# Antibody Fv variants against a WGR domain-containing protein

The antibody Fv covered a surface formed by two stretches of its target, a WGR domain-containing protein from Alcaligenaceae. One comprised the N-terminus, the first strands and the turn between them, and the other a later strand and the loop following it. Together they presented exposed backbone, several arginines and an isoleucine.

Target sequence: METRTVNGFRVRCAVAADGDRKYRVQVWTRKIGVNAPEKCWTMAGARTFNSQDEAERNCRQLFQGIRGVRYNGEPEYSHN

Starting Fv: VH: QVQLQESGPGLVKPSQTLSLTCSFSGFSLSTRGMGVGWIRQPSGKGLEWLAYIDYRDDKSYNPSLKSRLTISKDTSKNQVSLKITSVTAADTAVYFCARDYDALFDYWGQGTLVTVSS VL: DIQMTQSTSSLSASVGDRVTITCRASQRINSYVAWYQQKPGKAVKLLIYYANKLQSGVPSRFSGSGSGTDYTLTISSLQQEDFATYFCQQFFNTPWTFGQGTKLEIK

Here is the predicted structure of the unmutated complex.
């Protein structure tokens, strides 16, 4: 999966199982340099997907739309 | 003690694929927080970050080159590989691999020169 | 992308001098700066990280300072082994970017 550094945070997107044959996209952020634990972020109203491939495509799209990370580790997404 | 060493073809013809290998010791990509990155330095120019791969097999590429780059690892062999497709003279550089520890390149190889020439 | 600018490409100095090398980021980077030393035929060395933290095994004559967009590397008393090229690097945002380098030469 893709990862990058945004505003001093390591950011990754992952696909997690959300029941039988259902998948959910998660964004994980960790402040670098302070041995902080990762935090998991799921968007309000986040979709579940019926295939892993579809979830991974949506994960990549969501990840590409991250434009910043707030001081608490919350990702900021582009509009639309 | 951490050591990294690059190996590559020395000379590559234009349009071919450049393949590089980083062999390392003193750490493992099975260890949490560990990664390896690639950096290049064209003659008379600055350093340019290319890609990294981490212990989770998570990857990042320089957007300016992303369509031509593929990074991979073999954790059991302590190796990381980089491929650059469709090379031109602009890809002539010294290529370095370095350990990425929490976004810091704390140990580097000595570099390997790759020349793209007809 | 964040550009890192080292305005001085070459600097001449003598053993025992205090030397300061500067680096400017195109935006605020919250001290997410590393400094490296490069010598021909040798592996690049990390000297300073987080703007002012000394890497293990690096002599205490090396120090870093700065905040916001402006950062410096200082060598308090230059030694013969310190003649090298020095690079800054930001690790605030991918892609990671480096300054062009400052070559430190014997006067």
């Amino acid at each position: 999966m893709e990862t990058r550094t945004v505003n001093g945070f390591r950011v990754r997107c992952a696909v997690a199982a959300d029941g039988d044959r259902k998948y959910r996209v998660q964004v994980w952020t960790r402040k670098i340099g302070v041995n902080a634990p990762e935090k998991c972020w799921t968007m309000a109203g986040a979709r579940t997907f019926n295939s892993q491939d579809e979830a991974e495509r949506n994960c990549r799209q969501l990840f590409q739309g991250i434009r910043g990370v707030r001081y608490n580790g919350e990702p900021e997404y582009s509009h639309n | 003690q951490v050591q990294l060493q690059e190996s590559g073809p020395g000379l590559v013809k234009p349009s071919q694929t450049l393949s590089l290998t980083c062999s390392f010791s003193g750490f493992s990509l099975s260890t949490r927080g560990m990664g390896v990155g690639w950096i290049r330095q064209p003659s008379g120019k600055g350093l340019e970050w290319l890609a990294y791969i981490d212990y989770r097999d998570d990857k990042s590429y320089n957007p300016s080159l992303k369509s031509r780059l593929t990074i991979s690892k073999d954790t059991s062999k302590n190796q990381v590989s980089l491929k650059i497709t469709s090379v031109t003279a602009a890809d002539t550089a010294v290529y370095f691999c370095a350990r990425d520890y929490d976004a810091l390149f704390d140990y580097w190889g000595q570099g390997t020169l790759v020349t793209v020439s007809s | 992308d964040i550009q890192m600018t080292q305005s001085t490409s070459s600097l001449s100095a003598s053993v025992g001098d205090r030397v300061t090398i500067t680096c400017r980021a195109s935006q605020r980077i919250n001290s997410y700066v590393a400094w490296y030393q490069q010598k021909p035929g040798k592996a690049v060395k990390l000297l300073i990280y987080y703007a002012n933290k000394l890497q293990s095994g690096v002599p205490s004559r090396f120090s870093g300072s700065g905040s916001g967009t402006d950062y410096t590397l200082t060598i308090s008393s230059l030694q013969q082994e310190d003649f090298a090229t020095y690079f800054c690097q930001q690790f605030f945002n991918t892609p990671w970017t480096f300054g062009q380098g400052t070559k430190l030469e014997i006067k």

All structures and binding outcomes described here came from computation rather than experiment. Binder residues carry the prefix H: (heavy chain) or L: (light chain), and target residues have none. Numbering is sequential along each chain and follows no antibody scheme. Each step mutated the template, meaning the best design up to that point.

## Step 1: L:Phe91

Serine was introduced in place of L:Phe91, a CDR-L3 residue whose ring lay against Ile32. Placed in the template, this mutation shifted predicted binding very unfavorably, and it was dropped. The variant could not be positioned reliably on the target. A small polar side chain probably left Ile32 without the hydrophobic cover the ring had supplied.

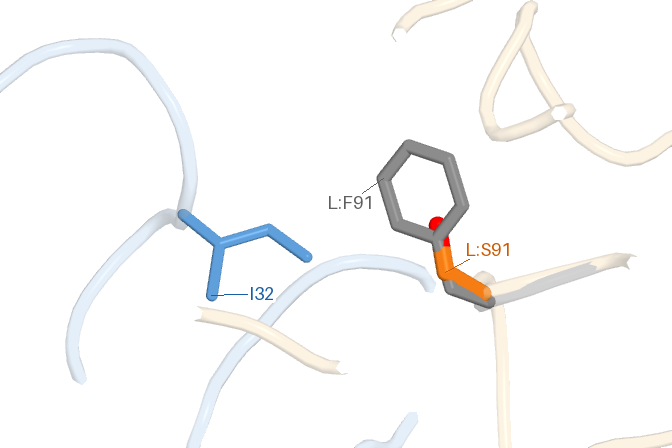
Serine in place of L:Phe91 near Ile32, overlaid on the template's pose, with the old side chain gray, the new one orange and the target blue. In every panel, a dashed line is a polar contact in that particular model; the text counts only contacts that most of the models share.

## Step 2: L:Trp96

Phenylalanine was put in place of L:Trp96 in CDR-L3, where the indole had only grazed Thr5 and Arg10. The variant was predicted to gain affinity and became the template. L:Phe96 settled against Thr5, suggesting that a single aromatic ring fitted this space better than the bulkier indole.

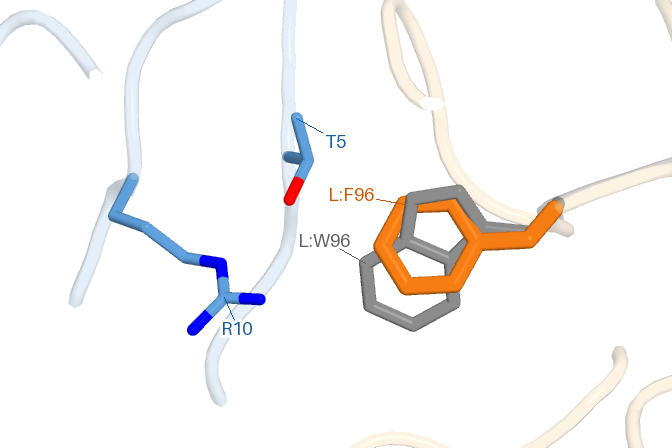
Phenylalanine in place of L:Trp96, with Thr5 and Arg10.

## Step 3: H:Lys59 and H:Asp102

This step combined histidine in place of H:Lys59 with isoleucine in place of H:Asp102. The CDR-H2 lysine had made backbone-to-backbone hydrogen bonds with Met1 and Thr3. The CDR-H3 aspartate had formed a salt bridge with Arg30, contacted Ile32 and hydrogen-bonded to the Gly33 backbone.

Against the template, modelled binding was far weaker, and neither mutation was kept. No dependable binding pose emerged. Isoleucine could supply neither of the aspartate's polar interactions, a plausible cause, although the histidine may also have contributed.

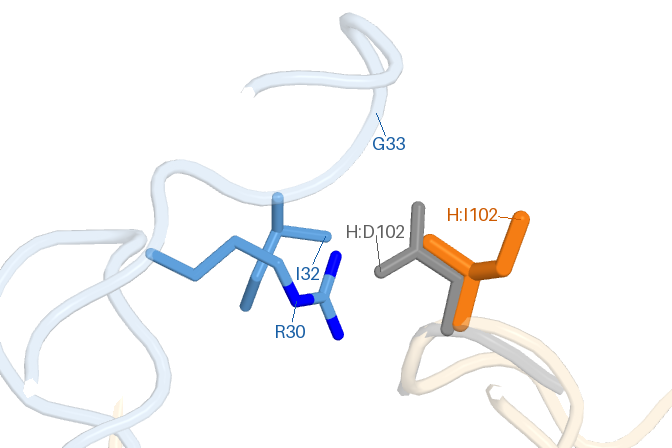
Isoleucine in place of H:Asp102, overlaid on the template's pose, with Arg30, Ile32 and Gly33.

## Step 4: H:Asp102 and L:Phe96

The change was tyrosine in place of H:Asp102, the partner of Arg30, Ile32 and Gly33, and isoleucine in place of L:Phe96, which had rested on Thr5. The computed effect was a much looser hold, so the template stood.

The tyrosine lay against Arg30 without a salt bridge, and the isoleucine scarcely reached Thr5. Elsewhere, L:Thr94 gained contact with Arg4, but L:Tyr50 lost its hydrogen bond to Gly33 and H:Arg56 approached the like-charged Arg30. Poorer charge pairing and reduced packing on Thr5 may both have mattered.

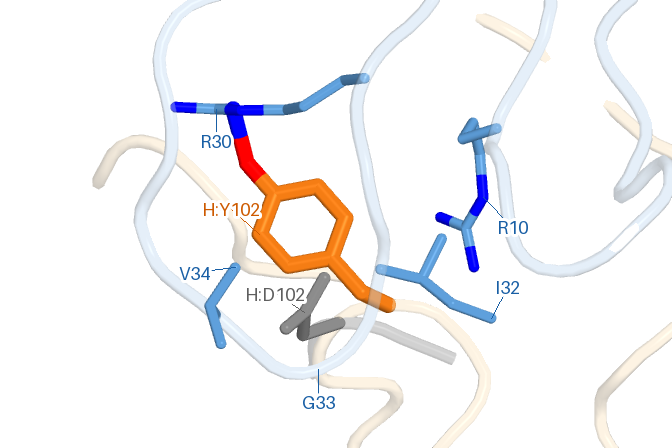
Tyrosine in place of H:Asp102, with Arg10, Arg30, Ile32, Gly33 and Val34.

## Step 5: H:Asp100

Leucine was introduced in place of H:Asp100, the CDR-H3 residue salt-bridged to Arg10. Following this mutation, the target was expected to be bound far worse than by the template, which was retained. The model gave no trustworthy placement of the variant. Leucine is similar in shape to aspartate but nonpolar, and it probably deprived Arg10 of a polar partner.

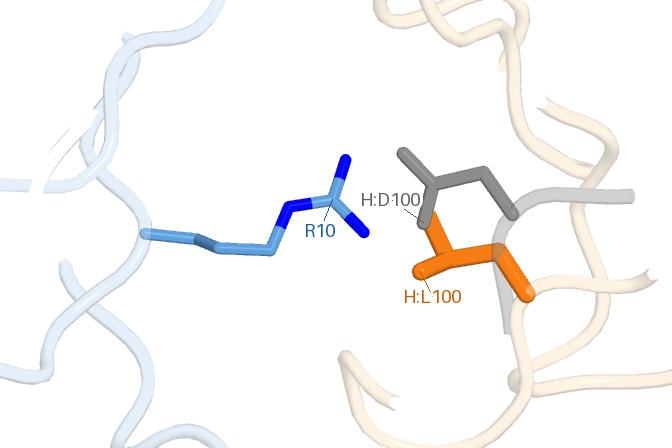
Leucine in place of H:Asp100, with Arg10.

## Step 6: H:Ala103 and L:Ser31

Serine in place of H:Ala103 was paired with asparagine in place of L:Ser31. The CDR-H3 alanine had contacted Ile32, whereas the CDR-L1 serine had no persistent target contact. With both mutations, the modelled binder appeared to bind about as tightly, and the template was unchanged.

H:Ser103 stayed against Ile32 and added a hydrogen bond to Arg10, while L:Asn31 did not engage the target. The new bond may only have repaid the cost of removing water from the hydroxyl.

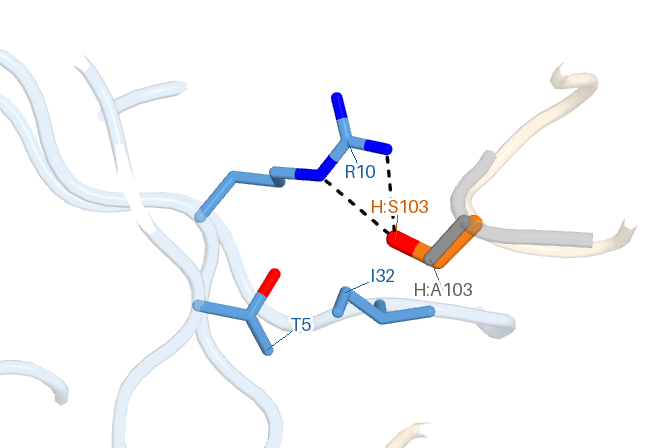
Serine in place of H:Ala103, with Thr5, Arg10 and Ile32.

## Step 7: L:Asn93 and L:Phe96

CDR-L3 received glutamate in place of L:Asn93, which had hydrogen-bonded to the Asn7 backbone, and tryptophan in place of L:Phe96, the neighbor of Thr5. In the template, the pair shifted predicted binding unfavorably and was discarded.

The glutamate lost the hydrogen bond and merely brushed Thr5, Val6 and Asn7, perhaps because it was too long. The tryptophan packed against Thr5 and Arg10 this time, but it had been the poorer residue in step 2, so either mutation could have contributed.

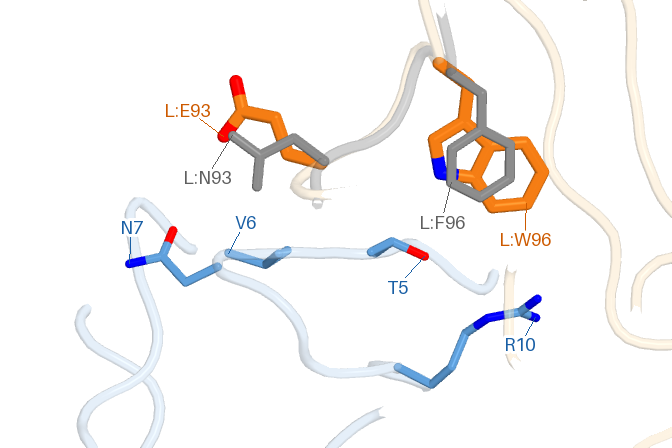
Glutamate in place of L:Asn93 and tryptophan in place of L:Phe96, with Thr5, Val6, Asn7 and Arg10.

## Step 8: L:Asn93

Aspartate was put in place of L:Asn93, the hydrogen-bond partner of the Asn7 backbone. The variant was predicted to keep roughly the template's affinity and was not adopted. Aspartate also bonded to that backbone, suggesting that a short polar side chain mattered more here than charge.

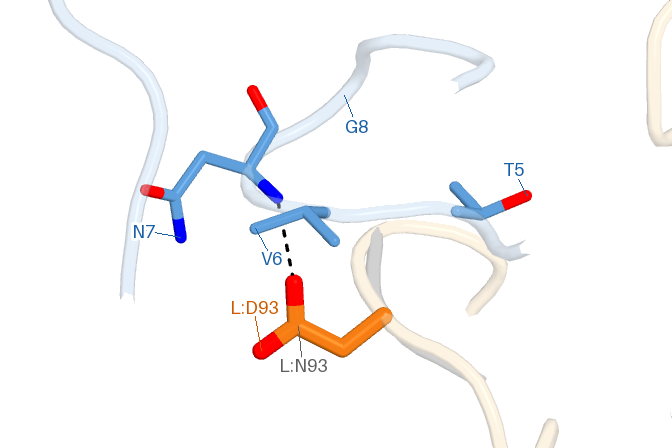
Aspartate in place of L:Asn93, with Thr5, Val6, Asn7 and Gly8.

## Step 9: H:Ser60 and L:Asn93

Isoleucine in place of H:Ser60 accompanied valine in place of L:Asn93. The CDR-H2 serine had sat against Thr3 and hydrogen-bonded to its backbone, while the asparagine had bonded to Asn7. Relative to the template, computed binding was far weaker, and both mutations were dropped.

The Fv took a different pose, with H:Ile60 against Arg70 and Tyr71 and L:Val93 against Trp41. Neither branched side chain could form a hydrogen bond, which probably undermined the original arrangement.

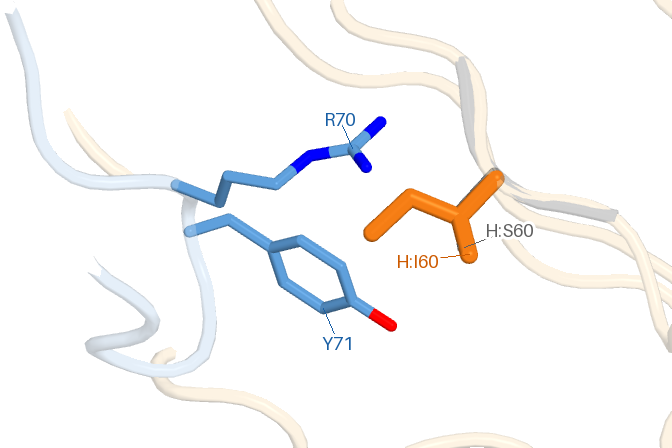
Isoleucine in place of H:Ser60, with Arg70 and Tyr71 and the template overlaid on the variant's pose.

## Step 10: H:Arg56 and H:Asp102

The change was glutamate in place of H:Arg56 and isoleucine in place of H:Asp102. The CDR-H2 arginine had formed a salt bridge with Glu38 while lying against the like-charged Arg12, and the aspartate had engaged Arg30, Ile32 and Gly33. The predicted effect was a far looser hold, leaving the template as it was.

H:Glu56 bridged to Arg12 but sat near Glu38, exchanging one repulsion for another. H:Ile102 contacted Ile32, Gly33 and Val34, H:Tyr55 gained a hydrogen bond to Arg30, and L:Tyr50 lost its bond to Gly33. These gains apparently did not offset the lost interactions, although the two mutations' effects could not be separated.

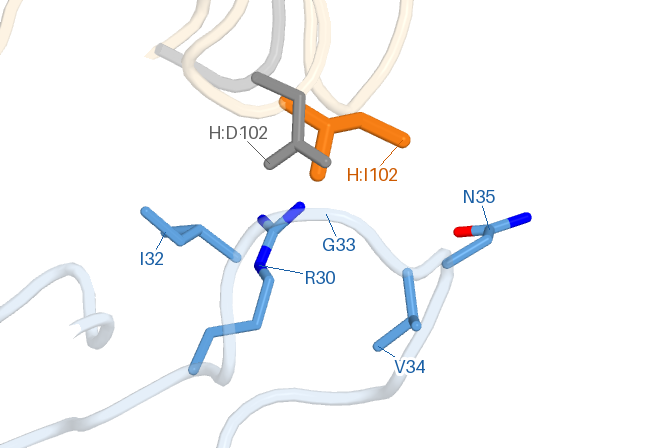
Isoleucine in place of H:Asp102, with Arg30 and Ile32 through Asn35.

## Step 11: H:Asp100

Asparagine was introduced in place of H:Asp100, the salt-bridge partner of Arg10. Following this mutation, the target was expected to be bound better, and the variant became the template.

H:Asn100 hydrogen-bonded to Arg10. Taken with the leucine result, this suggested that the position needed polarity but not charge. A neutral amide may have been less costly to bury than a carboxylate, though the contacts alone did not explain the gain.

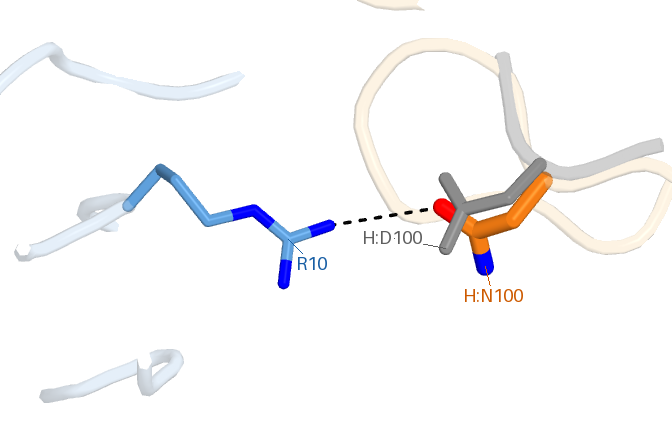
Asparagine in place of H:Asp100, with Arg10.

## Step 12: H:Arg56

Tryptophan was put in place of H:Arg56, which had contacted Arg12 and paired with Glu38. With this mutation, the modelled binder appeared to bind less tightly, and the template was kept. The indole lay against both residues but made no salt bridge. The attraction to Glu38 therefore seemed to be worth more than relief of the repulsion from Arg12.

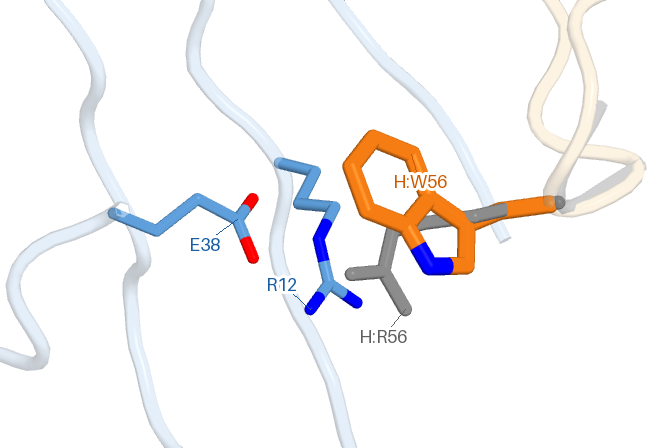
Tryptophan in place of H:Arg56, with Arg12 and Glu38.

## Step 13: H:Ala103

Serine in place of H:Ala103, which had contacted Ile32, was next tested alone. Placed in the template, it left predicted binding about where it was and was not carried forward. The serine kept the Ile32 contact, but the Arg10 hydrogen bond of step 6 did not recur. Either small side chain seemed adequate here.

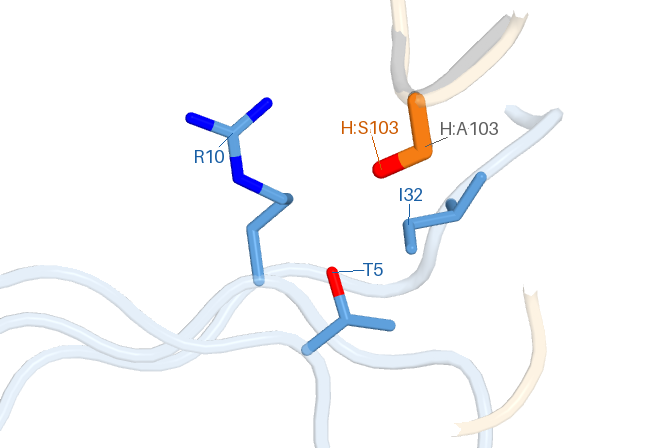
Serine in place of H:Ala103, with Thr5, Arg10 and Ile32.

## Step 14: H:Ser60

Leucine was introduced in place of H:Ser60, which had touched Thr3 and hydrogen-bonded to its backbone. The variant was predicted to lose considerable affinity and was set aside.

Leucine contacted Thr3 and Arg4 without that bond. In addition, H:Tyr52 lost its packing against Thr3, H:Arg56 its packing against Arg12, and H:Asp58 a hydrogen bond to the Met1 backbone. The larger side chain probably disturbed the seating of CDR-H2, consistent with the isoleucine variant in step 9.

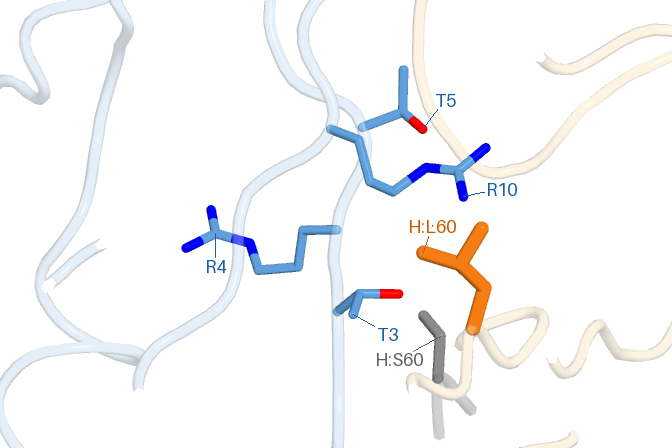
Leucine in place of H:Ser60, with Thr3, Arg4, Thr5 and Arg10.

## Step 15: H:Gly33 and L:Tyr50

Leucine in place of H:Gly33 was combined with glutamine in place of L:Tyr50. The CDR-H1 glycine had made no lasting target contact. The CDR-L2 tyrosine had lain against the target's Ile32 and Gly33 and hydrogen-bonded to the latter's backbone. Compared with the template, computed binding was stronger, and both mutations were kept.

H:Leu33 packed against Arg30, whereas L:Gln50 only skimmed the target's Gly33, and H:Asp58 lost its bond to the Met1 backbone. New packing along the arginine may have outweighed these losses, but neither mutation was tested alone.

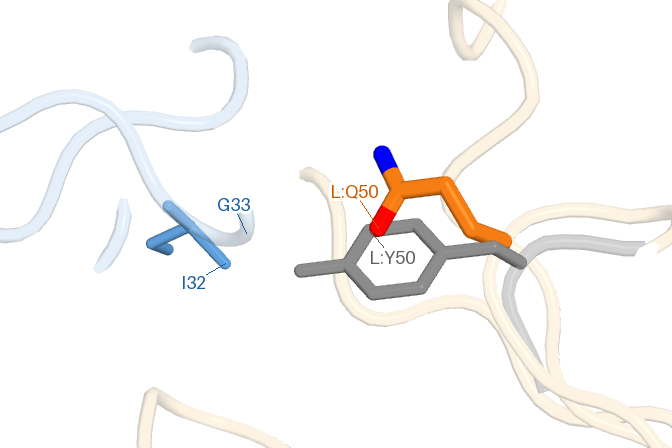
Glutamine in place of L:Tyr50, with the target's Ile32 and Gly33.

## The resulting design and the target's preferences

The best design came from step 15 and was predicted to bind far better than the starting Fv, with a confidently modelled interface. It carried H:Leu33, H:Asn100, L:Gln50 and L:Phe96.

Final Fv: VH: QVQLQESGPGLVKPSQTLSLTCSFSGFSLSTRLMGVGWIRQPSGKGLEWLAYIDYRDDKSYNPSLKSRLTISKDTSKNQVSLKITSVTAADTAVYFCARNYDALFDYWGQGTLVTVSS VL: DIQMTQSTSSLSASVGDRVTITCRASQRINSYVAWYQQKPGKAVKLLIYQANKLQSGVPSRFSGSGSGTDYTLTISSLQQEDFATYFCQQFFNTPFTFGQGTKLEIK

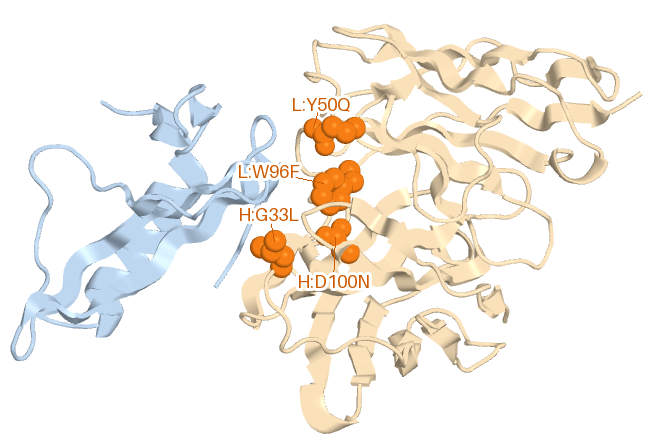
The whole final complex, with the target pale blue, the binder pale orange and side chains that differ from the start as orange spheres.

The predictions favored a binder that hydrogen-bonded along the target's N-terminal backbone. H:Lys59, L:Phe92 and L:Thr94 did so through their own backbones, supported by short polar side chains: serine at H:60 and asparagine or aspartate at L:93. Around Ile32, they favored an aromatic ring at L:91, alongside L:Tyr32 and a small residue at H:103. Phenylalanine at L:96 suited Thr5.

The target's charged residues called for different partners. Glu38 was best served by arginine at H:56. Near Arg10, a neutral amide was preferred at H:100, although in the final model the hydrogen bond to that arginine came from H:Tyr52. Arg30 was met by H:Asp102 and H:Leu33, the latter favored only as tested, together with L:Gln50.

The predictions disfavored serine at L:91, leucine at H:100, tryptophan at H:56 or L:96, and bulky hydrophobic residues at H:60. They also argued for keeping H:Asp102, since every variant lacking it fared far worse, though each carried a second mutation.